# Fitting a nanobody to a YdhG-like domain

Let us begin with a glutamate. It sat on a helix of our target, a YdhG-like domain-containing protein from Campylobacterota, with its negative charge set between an alanine and a leucine. Around it lay a site made of helical surface and neighbouring loops.

Here is the target sequence: MQFDKDMNSNQAELFLEVRDFIILQIEKQGLHVKEKFSENITSYFSEEYQSGFCYLITKDDYVHIGWFRGAKFYDKIDLLFGKGKTIRGQKVTILDEIQKEAISFYIKQTEILLIENDKIQKTKQLLKGK

And here is the starting binder, a nanobody of 121 residues: QVQLVESGGGLVQAGGSLRLSCAASGFTFSSKIMWWYRQAPGKEREWVAAISRRGSKIWYADSVKGRFTISRDNAKNTVYLQMNSLKPEDTAVYYCNVKLRPGRTSVQQYWGQGTQVTVSA

This is the structural model for those sequences.
């Protein structure tokens, strides 16, 4: 599992700090976090929306956060990178106040998008006569 | 100067138990996460367990969950690894570890000399 590789990394302690902060911020939104381990990433999901916020992975000198819906964020803090259709990255070399503020903001942005998607799906089900 | 000294290893039959200790000095022990790793001959180092500075958060590798228990005593500057239901696959040199970031630019890792654990069938 990728998590074991991350715990063998020089960034293992930073990984755990970022992980704990992400879990705390999601729980502050009143949601239950599910941590999912895979061969390539470790991911953080809402049980309520059955949908993911982000994943974590260590790199040589930082922790990478992949925001699954990052392409739709209003990135007022300007920390996101990437060119994919949906996912944006955040590079964390130290969990300072700027990074904490950004993570908290991106979690709130994710929740807004999850709420909007949930409303759209419920409308689609109603129109199908379910 | 950072020093970590492991003890408590030995030879035990499968299904047996051992308790490892790591005595620490040269840093503020109560402010740091403490880690256990192991390395079998010819294999890469493998993470085993970690414990937060106050002991309130604990993490285990999947291969040891339910069998191993990490704990710490901040008054004695010591971290422990209780190993139960030992398997031959647990045979390795066990190391305690601390990660420090002097100057906030790079992580420095510190290792003990290790203690051998051998589990016979």
């Amino acid at each position: 599992m990728q998590f074991d590789k991350d715990m063998n990394s020089n960034q293992a302690e930073l990984f755990l700090e970022v992980r704990d902060f992400i879990i705390l911020q999601i729980e502050k939104q009143g949601l239950h976090v599910k941590e999912k381990f895979s061969e390539n990433i470790t991911s953080y999901f809402s049980e309520e929306y059955q949908s993911g916020f982000c994943y974590l992975i260590t790199k040589d000198d930082y922790v990478h956060i992949g925001w699954f819906r990052g392409a739709k964020f209003y990135d007022k803090i300007d920390l996101l990178f990437g060119k994919g259709k949906t996912i944006r990255g955040q590079k964390v070399t130290i969990l300072d106040e700027i990074q904490k503020e950004a993570i908290s903001f991106y979690i709130k942005q994710t929740e807004i998008l999850l709420i909007e998607n949930d409303k759209i799906q419920k409308t689609k089900q109603l129109l199908k006569g379910k | 100067q950072v020093q970590l000294v492991e003890s408590g290893g030995g030879l035990v039959q499968a299904g047996g138990s051992l308790r490892l200790s790591c005595a620490a000095s040269g840093f503020t022990f109560s402010s740091k996460i403490m880690w256990w790793y192991r390395q079998a001959p010819g294999k890469e180092r493998e993470w085993v367990a970690a414990i937060s500075r106050r002991g309130s958060k604990i993490w285990y590798a999947d291969s040891v969950k339910g069998r191993f228990t990490i704990s710490r005593d901040n008054a004695k500057n010591t971290v422990y690894l209780q190993m139960n239901s030992l398997k031959p696959e647990d045979t390795a040199v066990y190391y305690c570890n601390v990660k420090l970031r002097p100057g906030r630019t790079s992580v420095q890792q510190y290792w003990g000399q290790g203690t051998q654990v051998t589990v016979s069938a």

Numbering runs sequentially along each chain, with no antibody scheme. Every structure and every effect on binding you will hear about was computed, and none was measured.

At the start, the binder's Trp35 lay against that glutamate, target Glu13, and nearby Met7, Ala12 and Leu16. The framework's Tyr37 and Trp47 met target Met7 and Asn8. Each trial mutated the best design so far, which I will call the template.

## Trial 1: K57Y

Adding K57Y to the binder was predicted to make binding weaker. Lys57, in CDR2, had rested against target Asp20 and formed a salt bridge with it. Tyrosine removed the charge and brought a rigid ring, which may have fitted poorly there. The variant could not be placed reliably on the target, so that remained an inference. We kept the starting design.

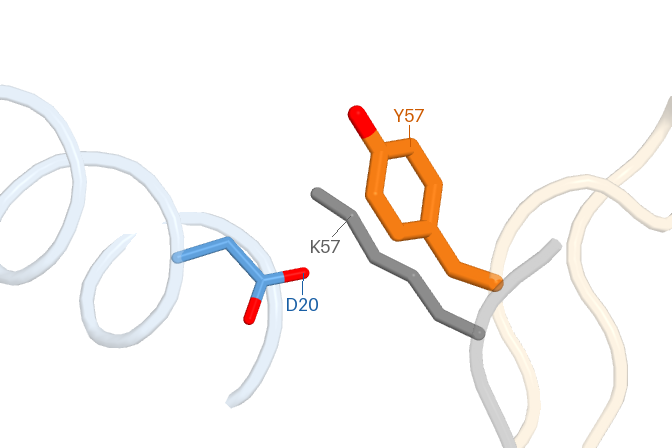
K57Y is shown with target Asp20, with the old side chain gray, the new one orange and the target's residues blue. Each close-up shows one of several predicted models, with close polar atoms joined by dashes; the description keeps to bonds found in a majority of the models.

## Trial 2: I33Y

With I33Y, the modelled binder appeared to bind the target far more tightly. Ile33, in CDR1, had leaned on target Glu13. Tyrosine kept that contact and reached Leu16, one helical turn along. Its broad ring probably covered nonpolar surface that the shorter isoleucine had left open, while its hydroxyl suited the acidic surroundings. This variant became the template.

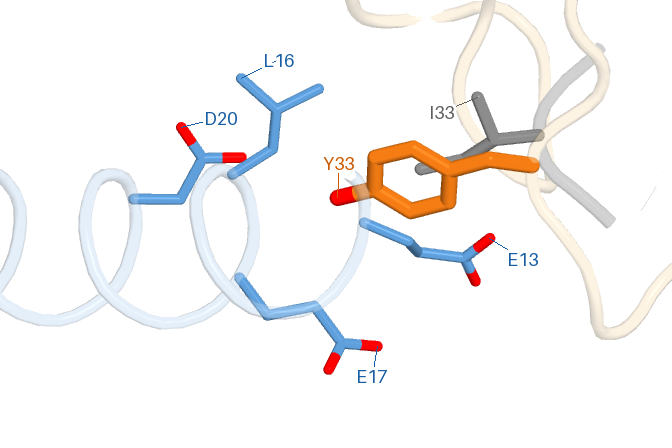
I33Y is shown with target Glu13, Leu16, Glu17 and Asp20.

## Trial 3: K57S

Variant K57S behaved, in the prediction, as a binder roughly equivalent to the template. The salt bridge and packing against target Asp20 gave way to a hydrogen bond from the serine. So a positive charge seemed dispensable here, provided a polar group could still engage the aspartate. Lys57 stayed.

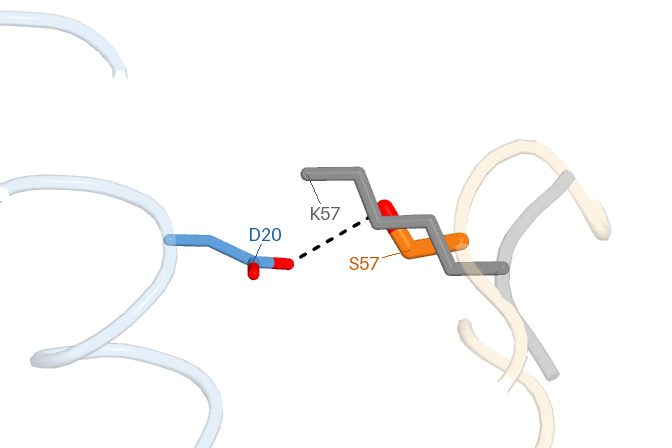
K57S is shown with target Asp20.

## Trial 4: K57R, W59Q, K99Q and V107I

Predicted affinity after K57R, W59Q, K99Q and V107I was reduced. In CDR2, Arg57 kept the salt bridge to target Asp20 and also reached Ile23, but Gln59 only grazed Leu16, where tryptophan had packed. In CDR3, Gln99 turned a faint contact with target Glu13 into packing and a backbone hydrogen bond, while Ile107 lost valine's packing and backbone hydrogen bond with Asn10.

New hydrogen bonds also ran from the binder's Tyr33 and Trp47 to target Asp20 and Asp4, respectively. Losing the aromatic cover on Leu16 may have outweighed these gains, but the mutations came together and none could be singled out. We carried none forward.

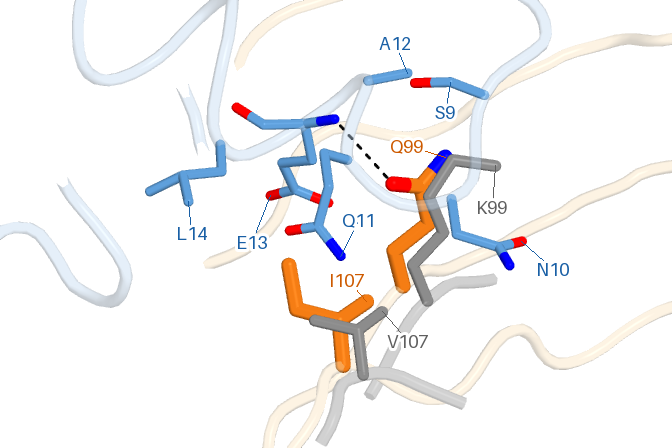
K99Q and V107I are shown with the target stretch from Ser9 to Leu14.

## Trial 5: W35H

The computed outcome of W35H was a greatly destabilized complex. The binder's Trp35 had spanned target Met7, Ala12, Glu13 and Leu16, and in this template it also hydrogen-bonded to Glu13. With histidine, no trustworthy binding arrangement emerged. The smaller, more polar ring presumably could not cover that largely hydrophobic patch, and we retained the tryptophan.

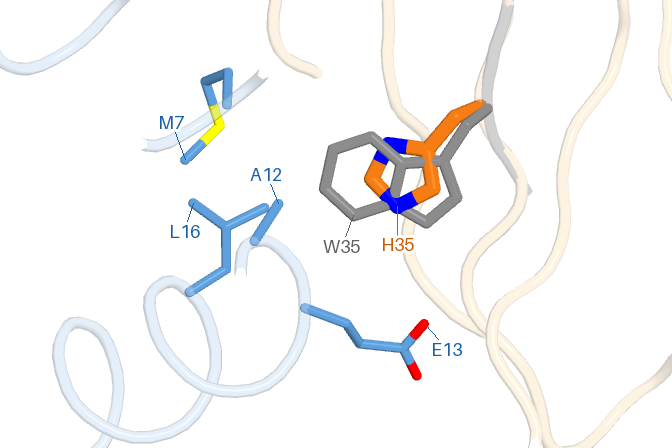
W35H, with the variant laid onto the earlier design's pose, is shown with target Met7, Ala12, Glu13 and Leu16.

## Trial 6: V107G

The V107G variant looked like neither a better nor a worse predicted binder than the template. Val107, in CDR3, had packed against target Asn10 and made a backbone hydrogen bond with it; glycine merely brushed Gln11. Meanwhile the binder's Trp47 gained a hydrogen bond to target Asp4 and packing against Asn8. Either those gains compensated or valine had contributed little. The template stood.

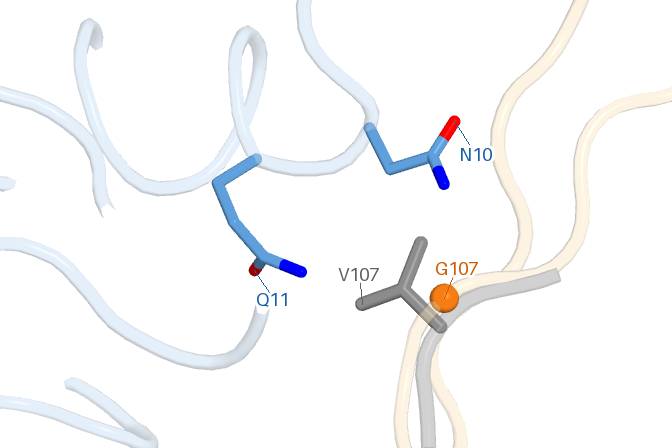
V107G is shown with target Asn10 and Gln11.

## Trial 7: P102L

Adding P102L to the binder was expected to make binding tighter. Neither proline nor leucine at this CDR3 position held a lasting contact with the target. Elsewhere, the binder's Trp59 gained packing on target Met7, and Trp47 engaged Asp4 and Asn8, as it had in trials that brought no benefit. Removing proline's backbone constraint may have let the loop settle differently, but the contacts offered no direct explanation. Leu102 entered the template.

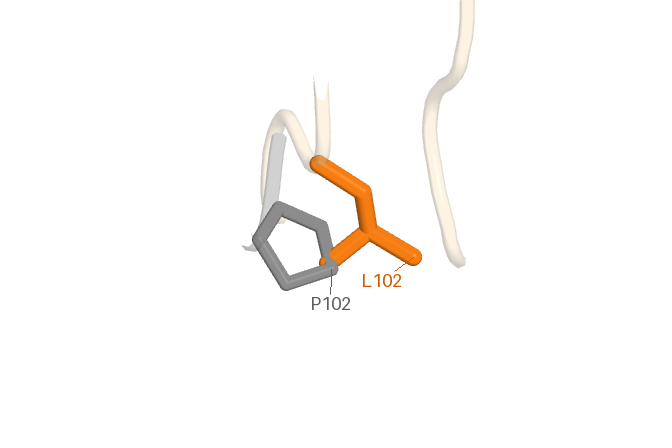
P102L is shown with no target residue close enough to draw.

## Trial 8: R101P

With R101P, the binder appeared to bind less tightly in the model. Arg101, in CDR3, had reached a target loop, hydrogen-bonding to the backbone of Thr93 and lying against Ile94. Proline kept neither contact, and the binder's Lys57 also lost its packing on target Asp20. A long hydrogen-bond donor seemed useful for reaching that loop, so arginine remained.

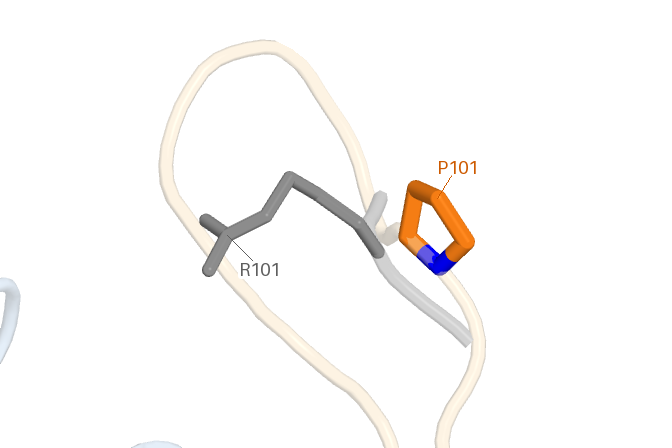
R101P is shown with the old binder laid onto the new pose and no target residue close enough to draw.

## Trial 9: R54S, L100I, S106L and Q109P

The variant carrying R54S, L100I, S106L and Q109P behaved as an improved binder in the calculations. Position 54, in CDR2, and positions 100 and 106, in CDR3, had no persistent target contact before or after. Further along CDR3, Pro109 packed against target Asn10, replacing glutamine's hydrogen bond.

Now notice what happened around them. The binder's Lys32 and Arg53 formed salt bridges with target Glu13, and Lys99 packed on Asn10 while Val107 let go of it. Better charge pairing around the glutamate was a plausible reason for the gain, though no single mutation could claim it. All four went into the template.

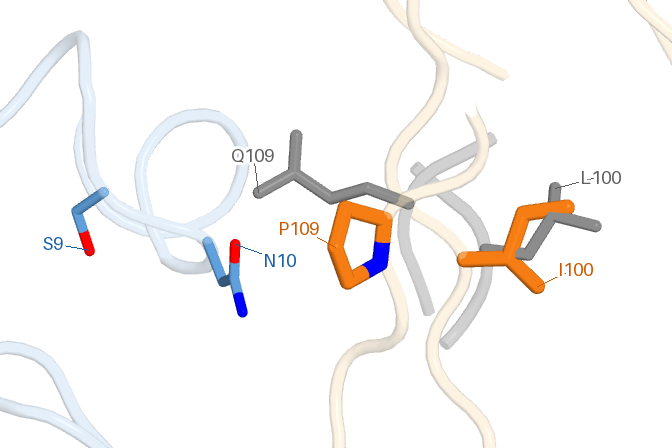
Q109P and L100I are shown with target Ser9 and Asn10.

## Trial 10: R104Q

Computed affinity after R104Q was essentially unchanged. Arg104, in CDR3, had only skimmed target Thr93, whereas glutamine made a hydrogen bond to it. Such a bond, if exposed, may do little more than replace one to water. We kept Arg104.

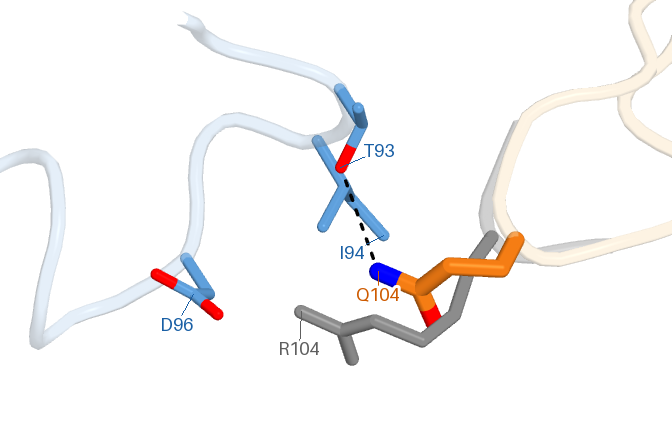
R104Q is shown with target Thr93, Ile94 and Asp96.

## Trial 11: K99H

K99H was predicted to destabilize the complex. The binder's Lys99 had packed against target Asn10 and Ala12, and histidine retained only Asn10. A new backbone hydrogen bond between the binder's Tyr33 and target Glu13 apparently did not compensate. Lysine's flexible reach, or its charge near the acidic helix, may have suited this spot better. The template was unchanged.

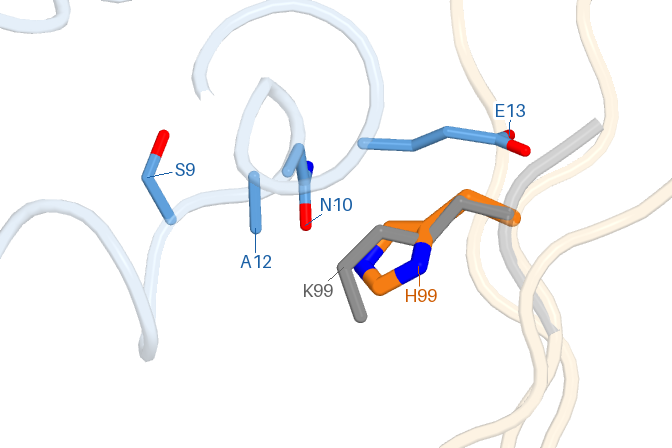
K99H is shown with target Ser9, Asn10, Ala12 and Glu13.

## Trial 12: K32H, L102P, G103S and P109Q

The variant with K32H, L102P, G103S and P109Q looked like a worse binder than the template in the predictions. In CDR1, His32 lost lysine's salt bridge to target Glu13, and the binder's Arg53 lost its bridge too. Positions 102 and 103 stayed clear of the target, while Gln109 traded proline's packing on Asn10 for a hydrogen bond.

The binder's Trp35 gained a hydrogen bond to target Glu13 and Arg104 met Ile94, but Trp47 stopped packing on Asp4, as did Lys99 on Asn10. The lost charge pairs may have mattered, although this set also undid the favorable P102L, so the cause stayed unresolved. We set it aside.

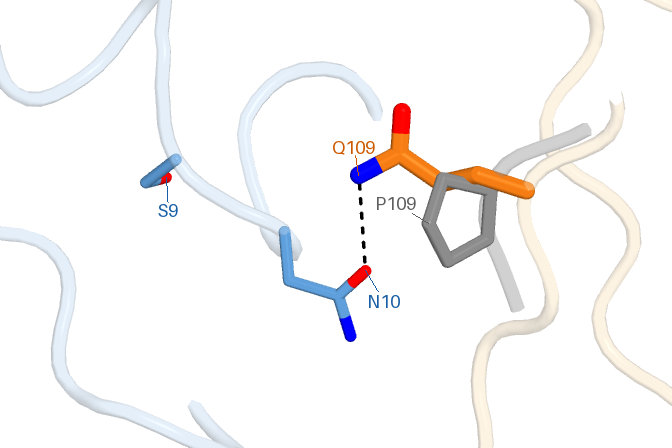
P109Q is shown with target Ser9 and Asn10.

## Trial 13: K32N, K57S, I58T and P109A

Adding K32N, K57S, I58T and P109A was expected to make binding far weaker. The binder's Asn32 gave up the salt bridge to target Glu13, and Ser57 this time made no sustained contact with Asp20. Its CDR2 neighbour at 58 made none before or after. Ala109 only glanced off target Asn10, and the binder's Trp47 lost its hydrogen bond to Asp4 and its packing on Asp4 and Asn8.

Remember that K57S alone had been tolerated in an earlier template. Here several parts of the interface loosened together, and the losses probably accumulated. None of these mutations was kept.

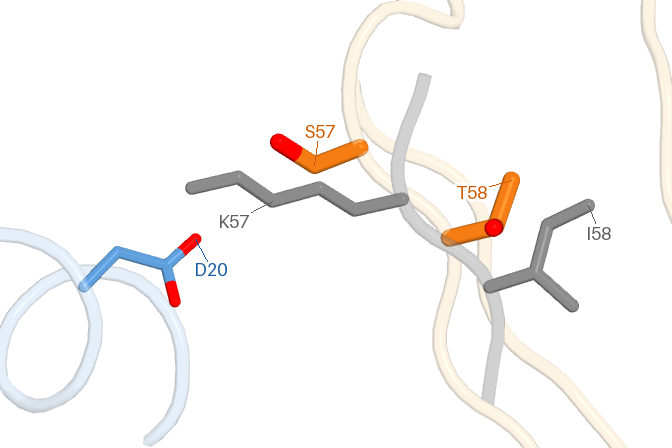
K57S and I58T are shown with target Asp20.

## Trial 14: R101Y

With R101Y, the binder's predicted grip on the target weakened. Arginine's hydrogen bond to the target's Thr93 backbone and its packing on Ile94 were replaced by fleeting contacts with Asn10, Gln11, Leu14 and Thr93. The binder's Trp47 and Lys99 also lost packing on target Asp4 and Ala12, respectively. Like proline, tyrosine seemed unable to reproduce arginine's hold on the loop, and Arg101 stayed.

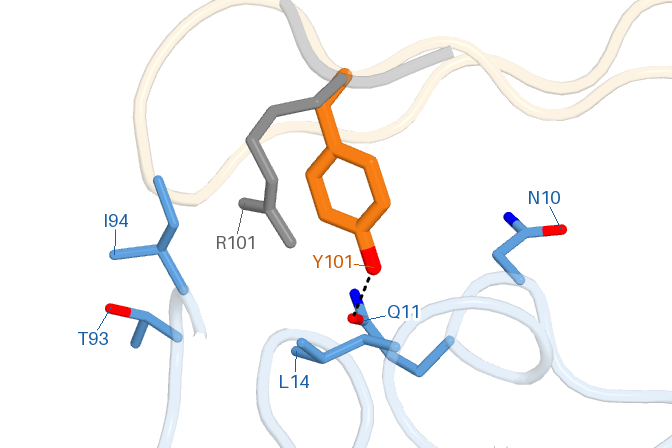
R101Y is shown with target Asn10, Gln11, Leu14, Thr93 and Ile94.

## Trial 15: K57R

Variant K57R behaved, when modelled, much like the template. Arginine preserved the salt bridge to target Asp20, but lacked lysine's packing and came close to the like charge of target Arg19. The larger basic group seemed to offer no net advantage, so we kept lysine.

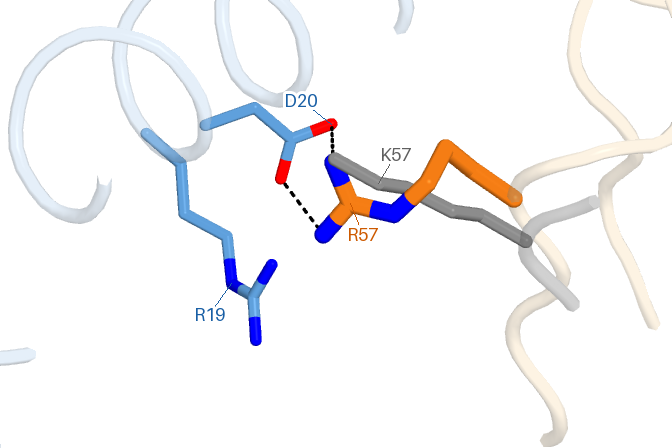
K57R is shown with target Arg19 and Asp20.

## Trial 16: Q108K

Predicted affinity after Q108K was about the same. Neither side chain at this CDR3 position engaged the target consistently, so the added charge apparently found no partner. Gln108 remained.

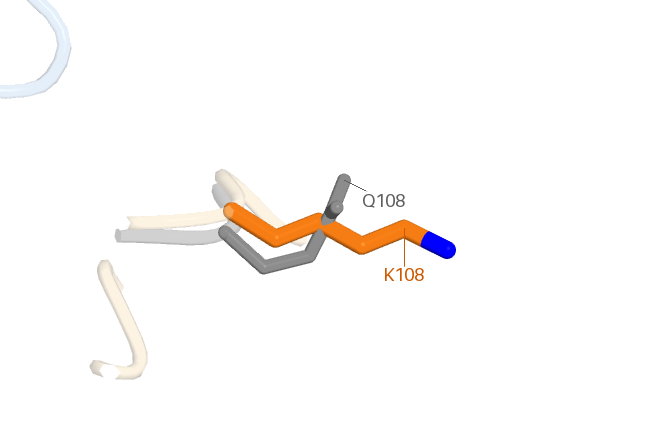
Q108K is shown with no target residue close enough to draw.

## The resulting design

The best design was the template from trial 9, carrying I33Y, R54S, L100I, P102L, S106L and Q109P. It was predicted to bind far better than the start, with a confidently modelled interface.

Here is its sequence: QVQLVESGGGLVQAGGSLRLSCAASGFTFSSKYMWWYRQAPGKEREWVAAISRSGSKIWYADSVKGRFTISRDNAKNTVYLQMNSLKPEDTAVYYCNVKIRLGRTLVQPYWGQGTQVTVSA

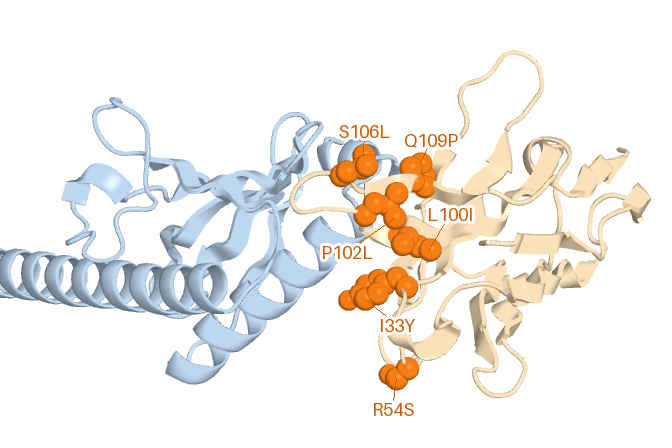
The whole final complex is shown with the target pale blue, the binder pale orange and the side chains that differ from the start as orange spheres.

## What this target wanted

Above all, the predictions favored large aromatic side chains over the target's helical surface. The binder's Trp35 covered Met7, Ala12, Glu13 and Leu16, and Tyr33 covered Glu13, Leu16 and Glu17. Trp59 added cover on Met7 and Leu16, while Tyr37 and Trp47, never mutated, met the target between Phe3 and Asn8.

Around that core, the favored design paired bases with the target's acids: Lys32 and Arg53 with Glu13, Arg53 with Glu17, and Lys57 with Asp20, where serine or arginine also served. In CDR3, the predictions preferred the long side chains of Lys99, against target Asn10 and Ala12, and Arg101, against Thr93 and Ile94. Pro109 rested on Asn10, and leucine beat proline at 102 without a steady contact of its own.

The models argued against histidine at binder positions 35 and 99, tyrosine at 57, proline or tyrosine at 101, and combinations that stripped charge from around target Glu13. They favored keeping the aromatic cover and its surrounding charge pairs intact over adding a stray charge or hydrogen bond at the edge.